# Fitting an antibody to the strands and helix of Pcc1

How can one antibody satisfy a surface where acids, bases and greasy side chains lie close together? Charges want partners when water is pushed aside, while nonpolar patches want a snug cover. That was the problem posed by Pcc1, a transcription factor from a Desulfurococcaceae archaeon.

Target: MRLGITYRVRADSSVLNALHRALVPEILSLPSTCTGEVSTTQSDLVILVECSSLSKLRAVNNNLIGLVILLLRIVGELSNDRDST

Starting antibody Fv: VH: DVQLQESGPSLVKPSQTLSLTCSVTGDSGTRRIWSWIRKFPGNRLEYMGFVDGDGLANYNPSLKSRISITRDTSKNQYYLDLNSVTTEDTATYYCANLNLQYWGQGTLVTVSA VL: DIVLTQSPATLSVTPGNSVSLSCRASQSIDFFLHWYQQKSHESPRLLIKYTSTRVSGIPSRFSGSGSGTDFTLSINSVETEDFGMYFCQQSYSSPTTFGGGTKLEIK

A model of the two together, with the target as the first chain:
């Protein structure tokens, strides 16, 4: 039985591209019992992770969500700096 | 491990709706995301769109007014409807996963009067 | 839409020789370039993802390189089973797009 989680992150396309780029190494390094897919649309980054067990999915999920939150925080800080006029 | 099979009519008349089914086996009923791709005569490939685990679809803008991709979770099937077809829609149609690694065998659909 | 231009359109090679197939993008696509093989009467088979990562089960004679706008698929010591069509695909910008293909045929 494969268990899965889908994330959908909505942001500007430049933010989505930066997130997509950062996620590729994590998707490529998933354990053999897991698969991951990532794609962008015009307004969303879609991330799908599936694993053969709940414990594997939890471990992968904790790593990925932590990375996504960190990158969104960094991008938010850079945008604030650039918005100063 | 995952197997995909396209099915549907091989001949459709102009102005009609092209309707295809992708049947998925070997999938343990997770929230997989499934795509449709077509290959025209002359080897041109076109990505058509996908449907996610919640049934939300994303379409190639070139097809947006004519395309519908849906799913039936209970049957582990997902569907392509392409409205108002012309002879230019003649192609081999494939279903695949989101990252386009697992493909069905393809089904040729000819649009002809 | 991002246009991918593959060259040459046809490449004739004697088995045992090495070849390189080119894919050029109309704008930078970073490393978001993937390579497929499609033999007659078969579905596309993913060979290389993200420029240079070989998919499990793909022979080591296949390798990919490049970045930005210029990408190359290399096949060292071509075997008879390698003849067919080769496509590149970008996943940098929606919608994802494909190159027009290179036909690899026996010389």
């Amino acid at each position: 039985m494969r268990l899965g989680i889908t994330y959908r992150v909505r942001a500007d396309s430049s933010v989505l591209n930066a997130l997509h780029r950062a996620l590729v190494p994590e998707i490529l390094s998933l354990p053999s019992t897991c698969t991951g897919e990532v794609s962008t649309t015009q307004s969303d980054l879609v991330i799908l992770v599936e694993c053969s067990s709940l414990s594997k999915l939890r471990a992968v999920n904790n790593n990925l969500i932590g990375l996504v939150i960190l990158l969104l925080r960094i991008v938010g800080e850079l945008s604030n700096d650039r918005d100063s006029t | 491990d995952v197997q995909l099979q396209e099915s549907g009519p091989s001949l459709v008349k102009p102005s009609q709706t092209l309707s295809l089914t992708c049947s998925v086996t070997g999938d343990s009923g997770t929230r997989r995301i499934w795509s449709w791709i077509r290959k025209f005569p002359g080897n041109r490939l076109e990505y058509m769109g996908f449907v996610d685990g919640d049934g939300l679809a994303n379409y190639n803008p070139s097809l947006k007014s004519r395309i519908s991709i849906t799913r039936d979770t209970s049957k582990n099937q997902y569907y392509l409807d392409l409205n108002s077809v012309t002879t230019e829609d003649t192609a081999t149609y494939y279903c695949a996963n989101l990252n386009l690694q697992y493909w069905g065998q393809g089904t040729l659909v000819t649009v002809s009067a | 839409d991002i246009v991918l231009t593959q060259s040459p359109a046809t490449l004739s090679v004697t088995p045992g020789n090495s070849v390189s197939l080119s894919c050029r993008a109309s704008q930078s696509i970073d490393f978001f370039l993937h390579w497929y093989q499609q033999k007659s009467h078969e579905s596309p088979r993913l060979l290389i993802k993200y420029t240079s990562t070989r998919v499990s089960g793909i022979p080591s004679r296949f390798s990919g390189s490049g970045s930005g706008t210029d990408f190359t698929l290399s096949i060292n010591s071509v075997e008879t089973e390698d003849f067919g069509m080769y496509f590149c695909q970008q996943s940098y910008s929606s919608p994802t797009t494909f190159g027009g293909g290179t036909k690899l045929e026996i010389k």

Every structure and binding change here came from a model's prediction of the interface, and none was measured. H: and L: mark heavy and light chain residues, target residues have no prefix, and numbering is sequential along each chain. The heavy chain faced the target's strands, and the light chain mostly faced a helical stretch from N17 to L28. Each mutant was built on, and compared with, the working design, meaning the best so far.

## The heavy chain loops and the strands

The first mutant was H:R32L + H:N58Y + H:N99G. H:R32 had formed a salt bridge with E50 near the like-charged R2, H:N58 had touched T41, and H:N99 had lain against E37 with a backbone hydrogen bond. Predicted affinity fell. Leucine still touched E50, tyrosine met T41 and glycine kept the backbone bond, so the missing charge pair was a plausible cost.

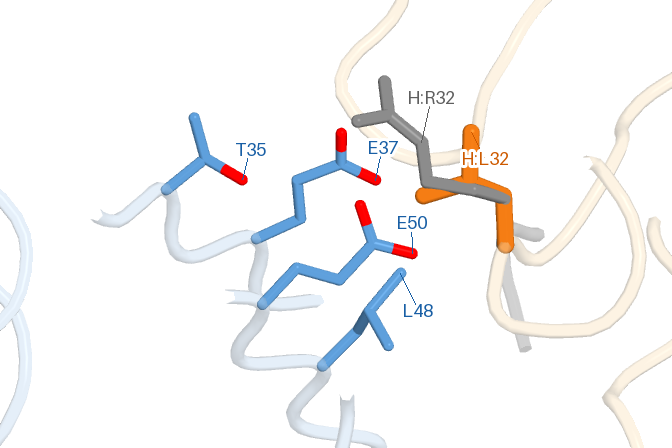
H:R32L near E37, L48 and E50, with the old side chain gray, the new one orange and target residues blue. These views use one predicted model apiece and draw its polar contacts as dashes; the text follows the consensus of the predictions, so the two can differ.

In H:S28D + H:R31K + H:N99L, the serine had grazed R2, the arginine had skimmed G4, T6, L48 and E50, and the asparagine had held E37. The combination was predicted to be very damaging. The model could not place it reliably, leaving the cause open.

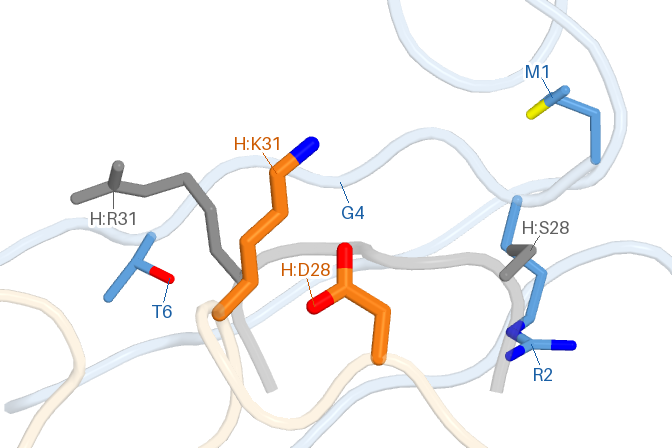
H:R31K and H:S28D near R2, G4 and T6.

H:D54E + L:I29V + L:T96W changed three residues without lasting target contacts. It was strongly disfavored by the calculation and gave no trustworthy complex. Contacts did not explain this, though such residues may support loop shape.

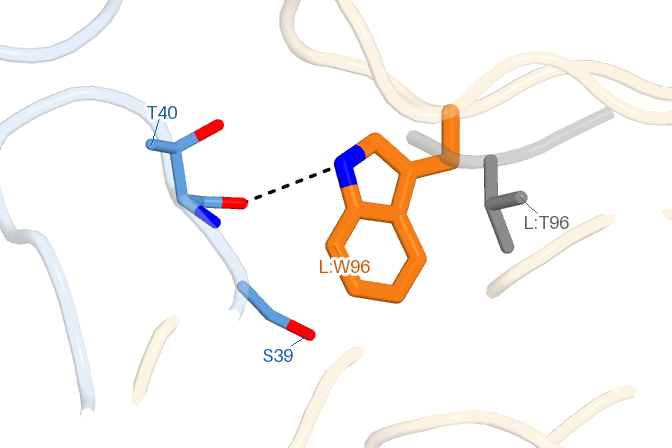
L:T96W near S39 and T40.

H:R32K + H:D52Y + H:L98I altered the salt bridges to E50 and R8, along with a leucine that touched E37 and S39 and bonded to E37 through its backbone. Predicted affinity fell sharply. Lysine lost hold of the target, tyrosine met R8, V46 and D44, and isoleucine touched S39 and V46. Although H:D54 picked up R8, both backbone bonds to E37 vanished, which probably mattered.

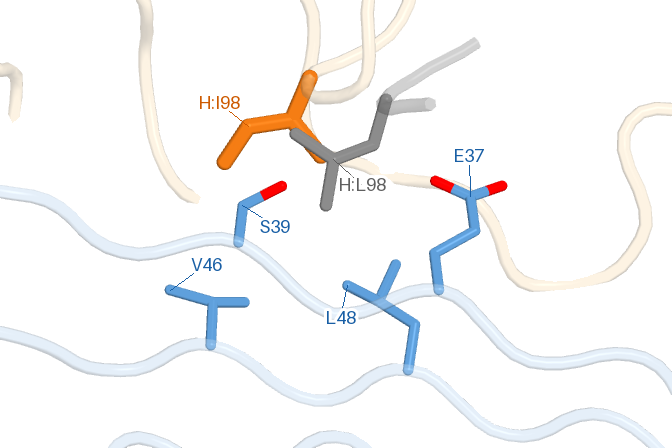
H:L98I among E37, S39, V46 and L48.

## R8 and the helical face

H:D52E + L:T53N + L:Y92W changed the partner of R8, a threonine brushing L28 and a tyrosine against N17. It was predicted to be advantageous and became the working design. Glutamate kept the salt bridge and reached V46, asparagine settled against L28, and tryptophan covered N17. H:D54 and H:L56 also engaged R8. Extra reach with unchanged charge may have helped, but no change was tested alone.

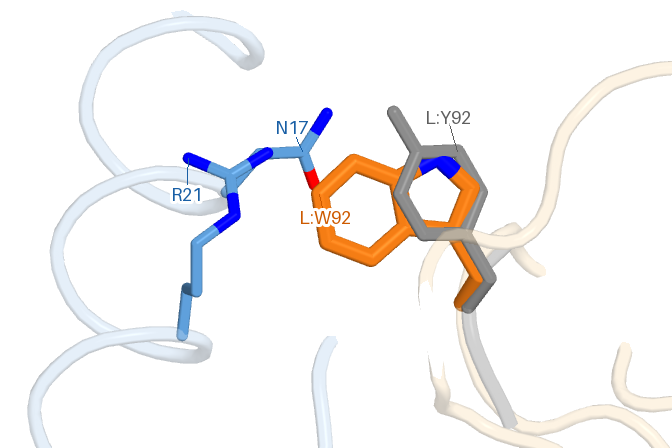
L:Y92W beside N17 and R21.

H:S28Y + H:R31Y + L:F31L replaced a serine grazing R2 and E50, an arginine whose backbone bonded to T6, and a ring over R21 and V24. It was expected to hurt binding. None of the new residues held a contact, and leucine was perhaps too small to cover the helix.

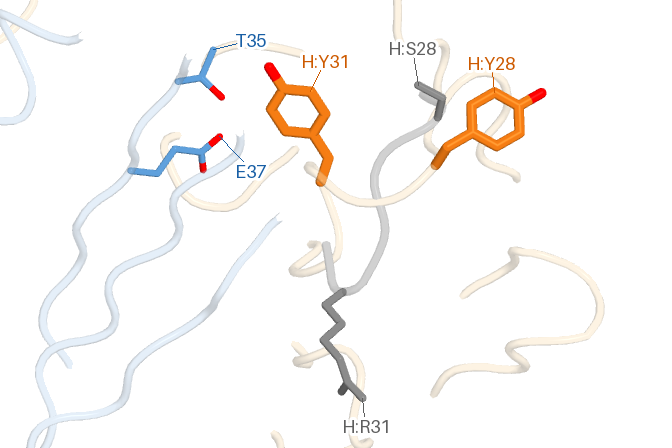
H:R31Y and H:S28Y near T35 and E37, with the old binder laid onto the new pose.

## Around S39, T41 and V24

Before H:I33L + H:L98F + L:S94R, the isoleucine had lightly met T6, V46 and L48, the leucine had held E37 and S39, and the serine had touched T41. The calculation heavily disfavored this mutant. Phenylalanine kept only S39, the other two made no stable contact, and H:D54 and H:L56 released R8. Position H:98 seemed sensitive to shape.

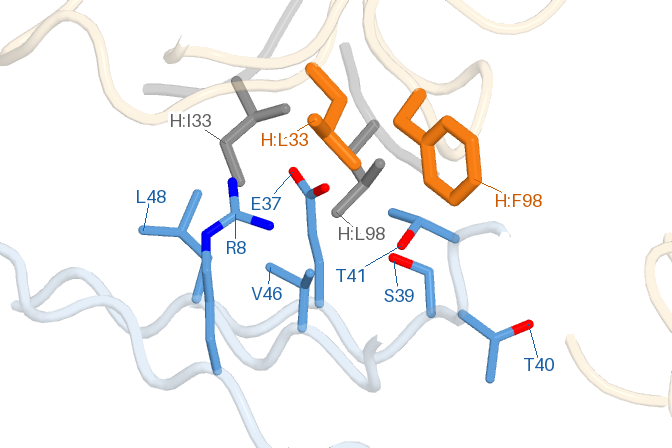
H:L98F and H:I33L among R8, E37, S39, T41 and V46.

H:F50L + L:F32P + L:N53V removed one ring from T41, another from H20, R21 and V24, and the asparagine from L28. Predicted affinity dropped steeply. Valine maintained the L28 contact, but leucine only grazed T41 and proline only H20. Lost aromatic cover was the likely cost.

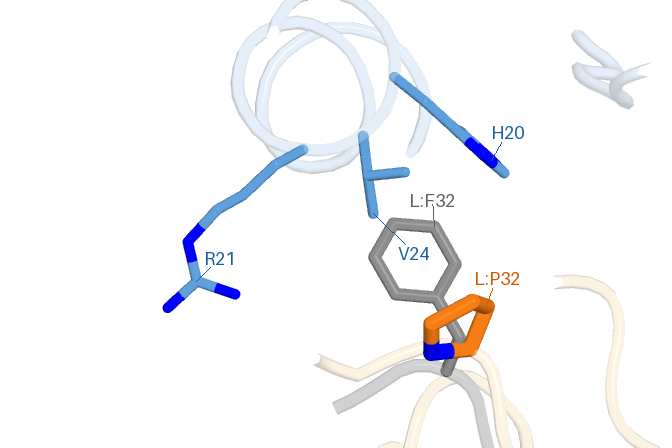
L:F32P facing H20, R21 and V24.

L:Y50H + L:N53V + L:S94K changed the tyrosine over V24 and L28, the asparagine at L28 and the serine at T41. It was predicted to be very harmful. With no dependable structure, the effect could not be traced to any contact.

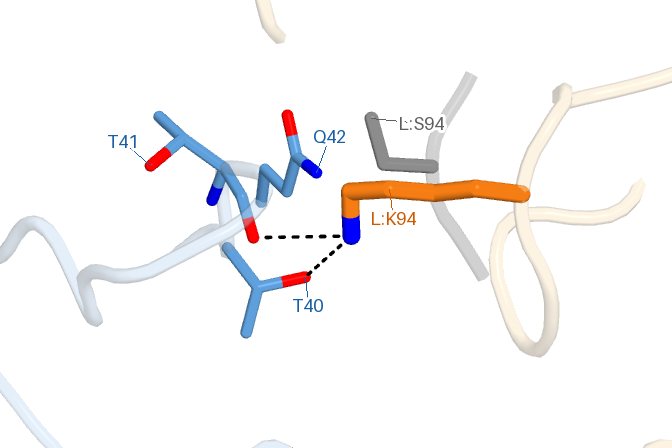
L:S94K near T40, T41 and Q42.

H:N58Q + H:L98Y + L:F32D involved residues touching, respectively, T41, the E37 and S39 pair, and H20, R21 and V24. It was expected to hurt badly, and its placement was uncertain. Aspartate might suit R21, but would make a poor cover for V24.

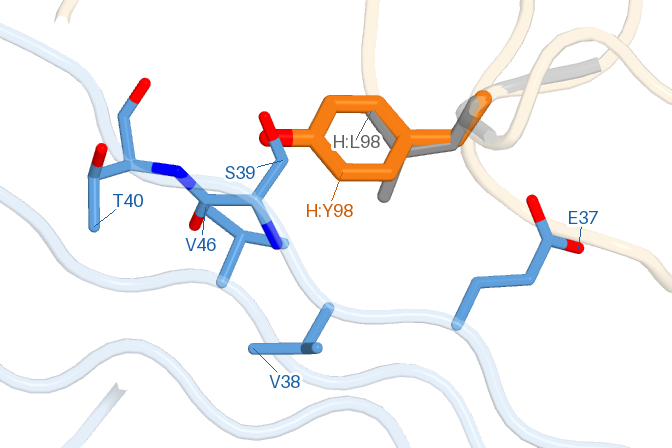
H:L98Y near E37, S39 and V46, with the variant laid onto the earlier design's pose.

## Charged positions and the light chain loops

In H:S28E + H:R32M + L:S91L, the heavy chain serine had grazed R2 and E50, the arginine had bridged E37 and E50, and the light chain serine had brushed H20 and T40. The calculation disfavored the set. Glutamate found no partner, methionine just reached E50 and leucine just reached H20. As with leucine and lysine at H:32, lost salt bridging offered an explanation.

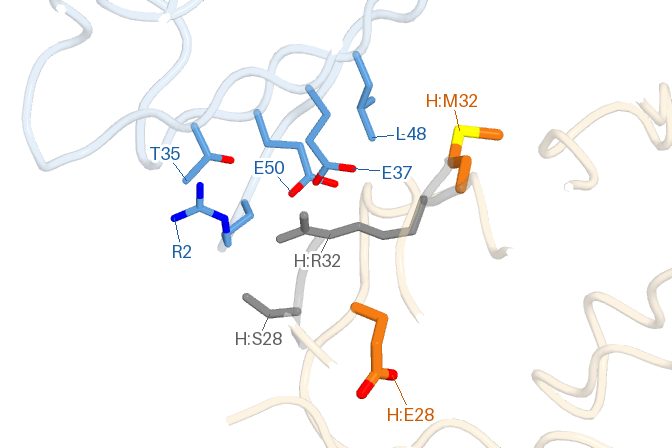
H:R32M and H:S28E near R2, E37 and E50.

L:D30L + L:F32Y + L:S94G changed the acid paired with R21, the ring over H20, R21 and V24, and the serine at T41. Predicted affinity fell a long way. Tyrosine retained H20 and V24 and bonded to the backbone of R21, but leucine merely leaned on R21 and glycine left T41. The new bond may not have repaid those losses.

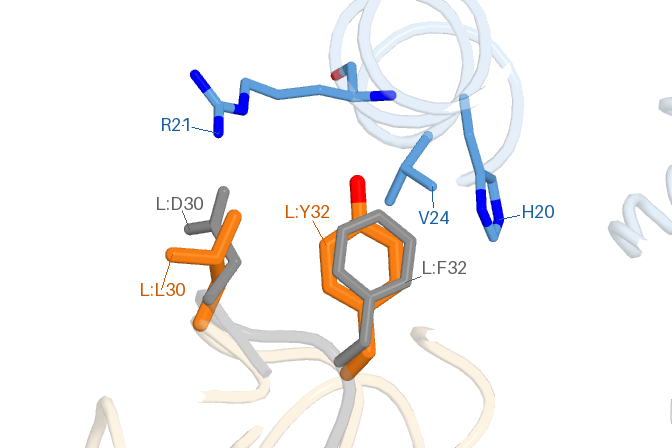
L:F32Y and L:D30L beside H20, R21 and V24.

L:F31W + L:K49V + L:S94H replaced the ring on R21 and V24, a framework lysine against L28 and the serine at T41. It was favored by the calculation and carried forward as the working design. Tryptophan kept both contacts and histidine spanned T41 and Q42, while valine and L:N53 eased away from L28. The broader rings may have outweighed that retreat, though their shares could not be separated.

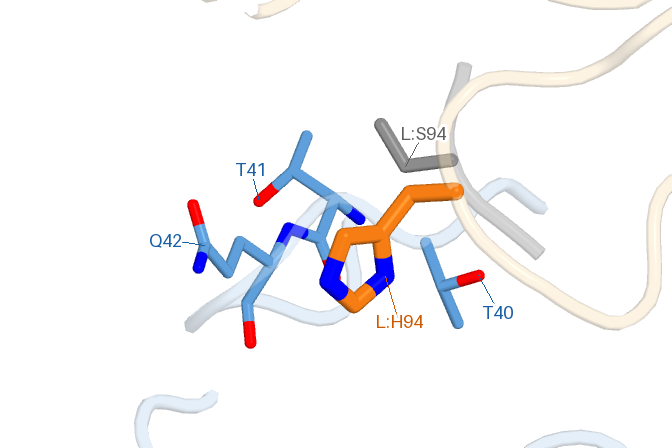
L:S94H beside T40, T41 and Q42.

## Back across the strands

In H:E52L + H:L56P + H:A57F, the glutamate had paired with R8, the leucine had rested against it, and the alanine had made no regular contact. The mutant was predicted to be severely damaging. The new leucine and phenylalanine touched R8, proline did not, and H:N97 lost its bond to E37. Nonpolar contact apparently could not replace charge pairing, and proline may have distorted the loop.

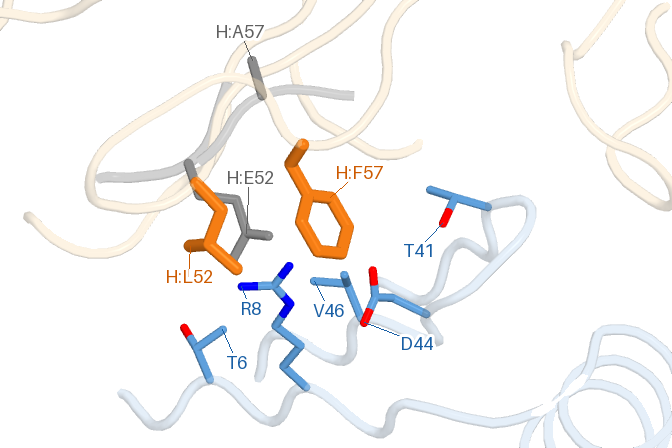
H:E52L and H:A57F near R8, D44 and V46.

H:E52M + H:D54E + H:N97L altered both acids at R8 and the asparagine bonded to E37. It was expected to hurt. Methionine touched V46, the other two disengaged, and H:R31 gained contacts with G4 and I5. Losing both salt bridges and a hydrogen bond probably counted for more.

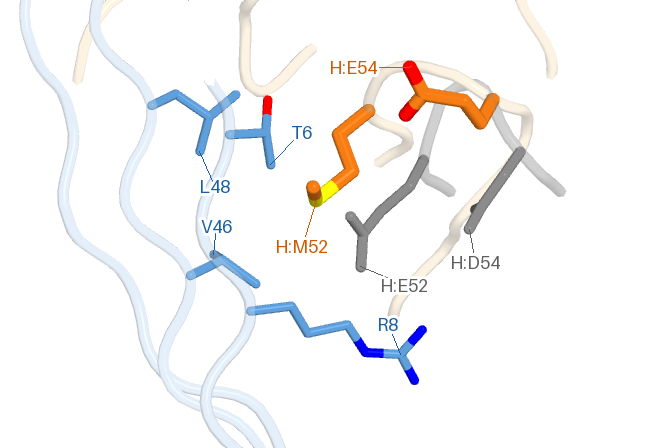
H:E52M and H:D54E near T6, R8 and V46.

H:I33Y + H:L98F + L:Y50F changed residues lying against L48, against E37 and S39, and against V24 and L28. The calculation strongly disfavored it and gave no reliable arrangement. Crowding by the two added rings was possible, but no contacts could confirm it.

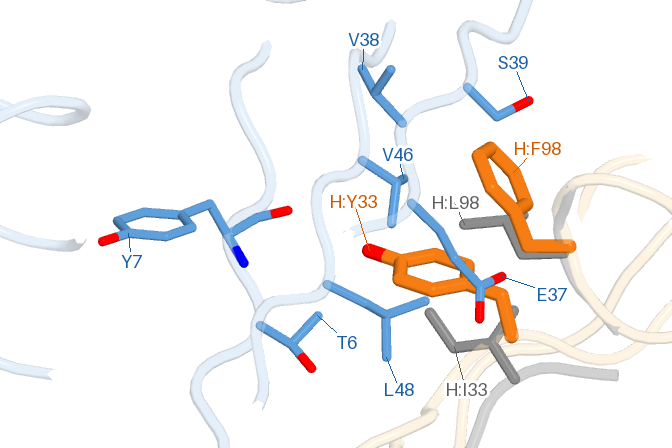
H:L98F and H:I33Y near E37, S39, V46 and L48, with the variant laid onto the earlier design's pose.

## What the target wants

The best design combined H:D52E + L:F31W + L:K49V + L:T53N + L:Y92W + L:S94H. It had a confidently modelled interface and better predicted binding than the start.

Final sequence: VH: DVQLQESGPSLVKPSQTLSLTCSVTGDSGTRRIWSWIRKFPGNRLEYMGFVEGDGLANYNPSLKSRISITRDTSKNQYYLDLNSVTTEDTATYYCANLNLQYWGQGTLVTVSA VL: DIVLTQSPATLSVTPGNSVSLSCRASQSIDWFLHWYQQKSHESPRLLIVYTSNRVSGIPSRFSGSGSGTDFTLSINSVETEDFGMYFCQQSWSHPTTFGGGTKLEIK

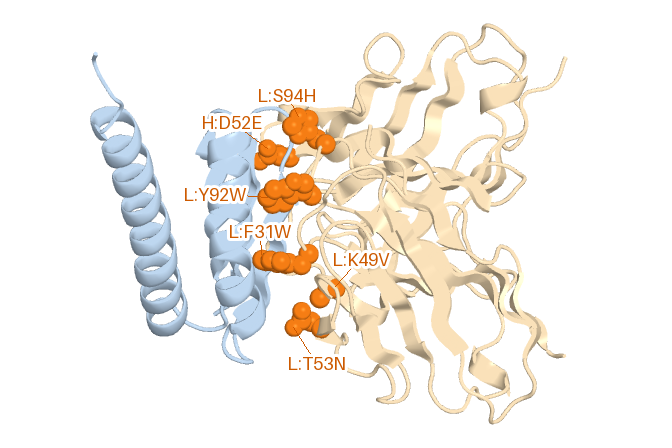
The whole final complex, with the target pale blue, the binder pale orange and side chains that differ from the start as orange spheres.

The predictions favored pairing this target's charges: H:E52 and H:D54 with R8, L:D30 with R21, H:D27 with R2, and H:R31 with E37. They also favored keeping H:R32, although it made no clear contact in the final model. E37 took hydrogen bonds from H:N97 and the backbones of H:L98 and H:N99, and H:T30 bonded to E50.

On the helix, the predictions favored aromatic cover from L:W31, L:F32, L:Y50 and L:W92. Around T41, they favored H:F50, H:N58 and L:H94. Because changes came in threes, the things to avoid remain inferences: swapping paired charges for nonpolar groups, shrinking the rings over the helix, placing arginine or lysine at L:94, and replacing H:L98 with an isoleucine or an aromatic ring.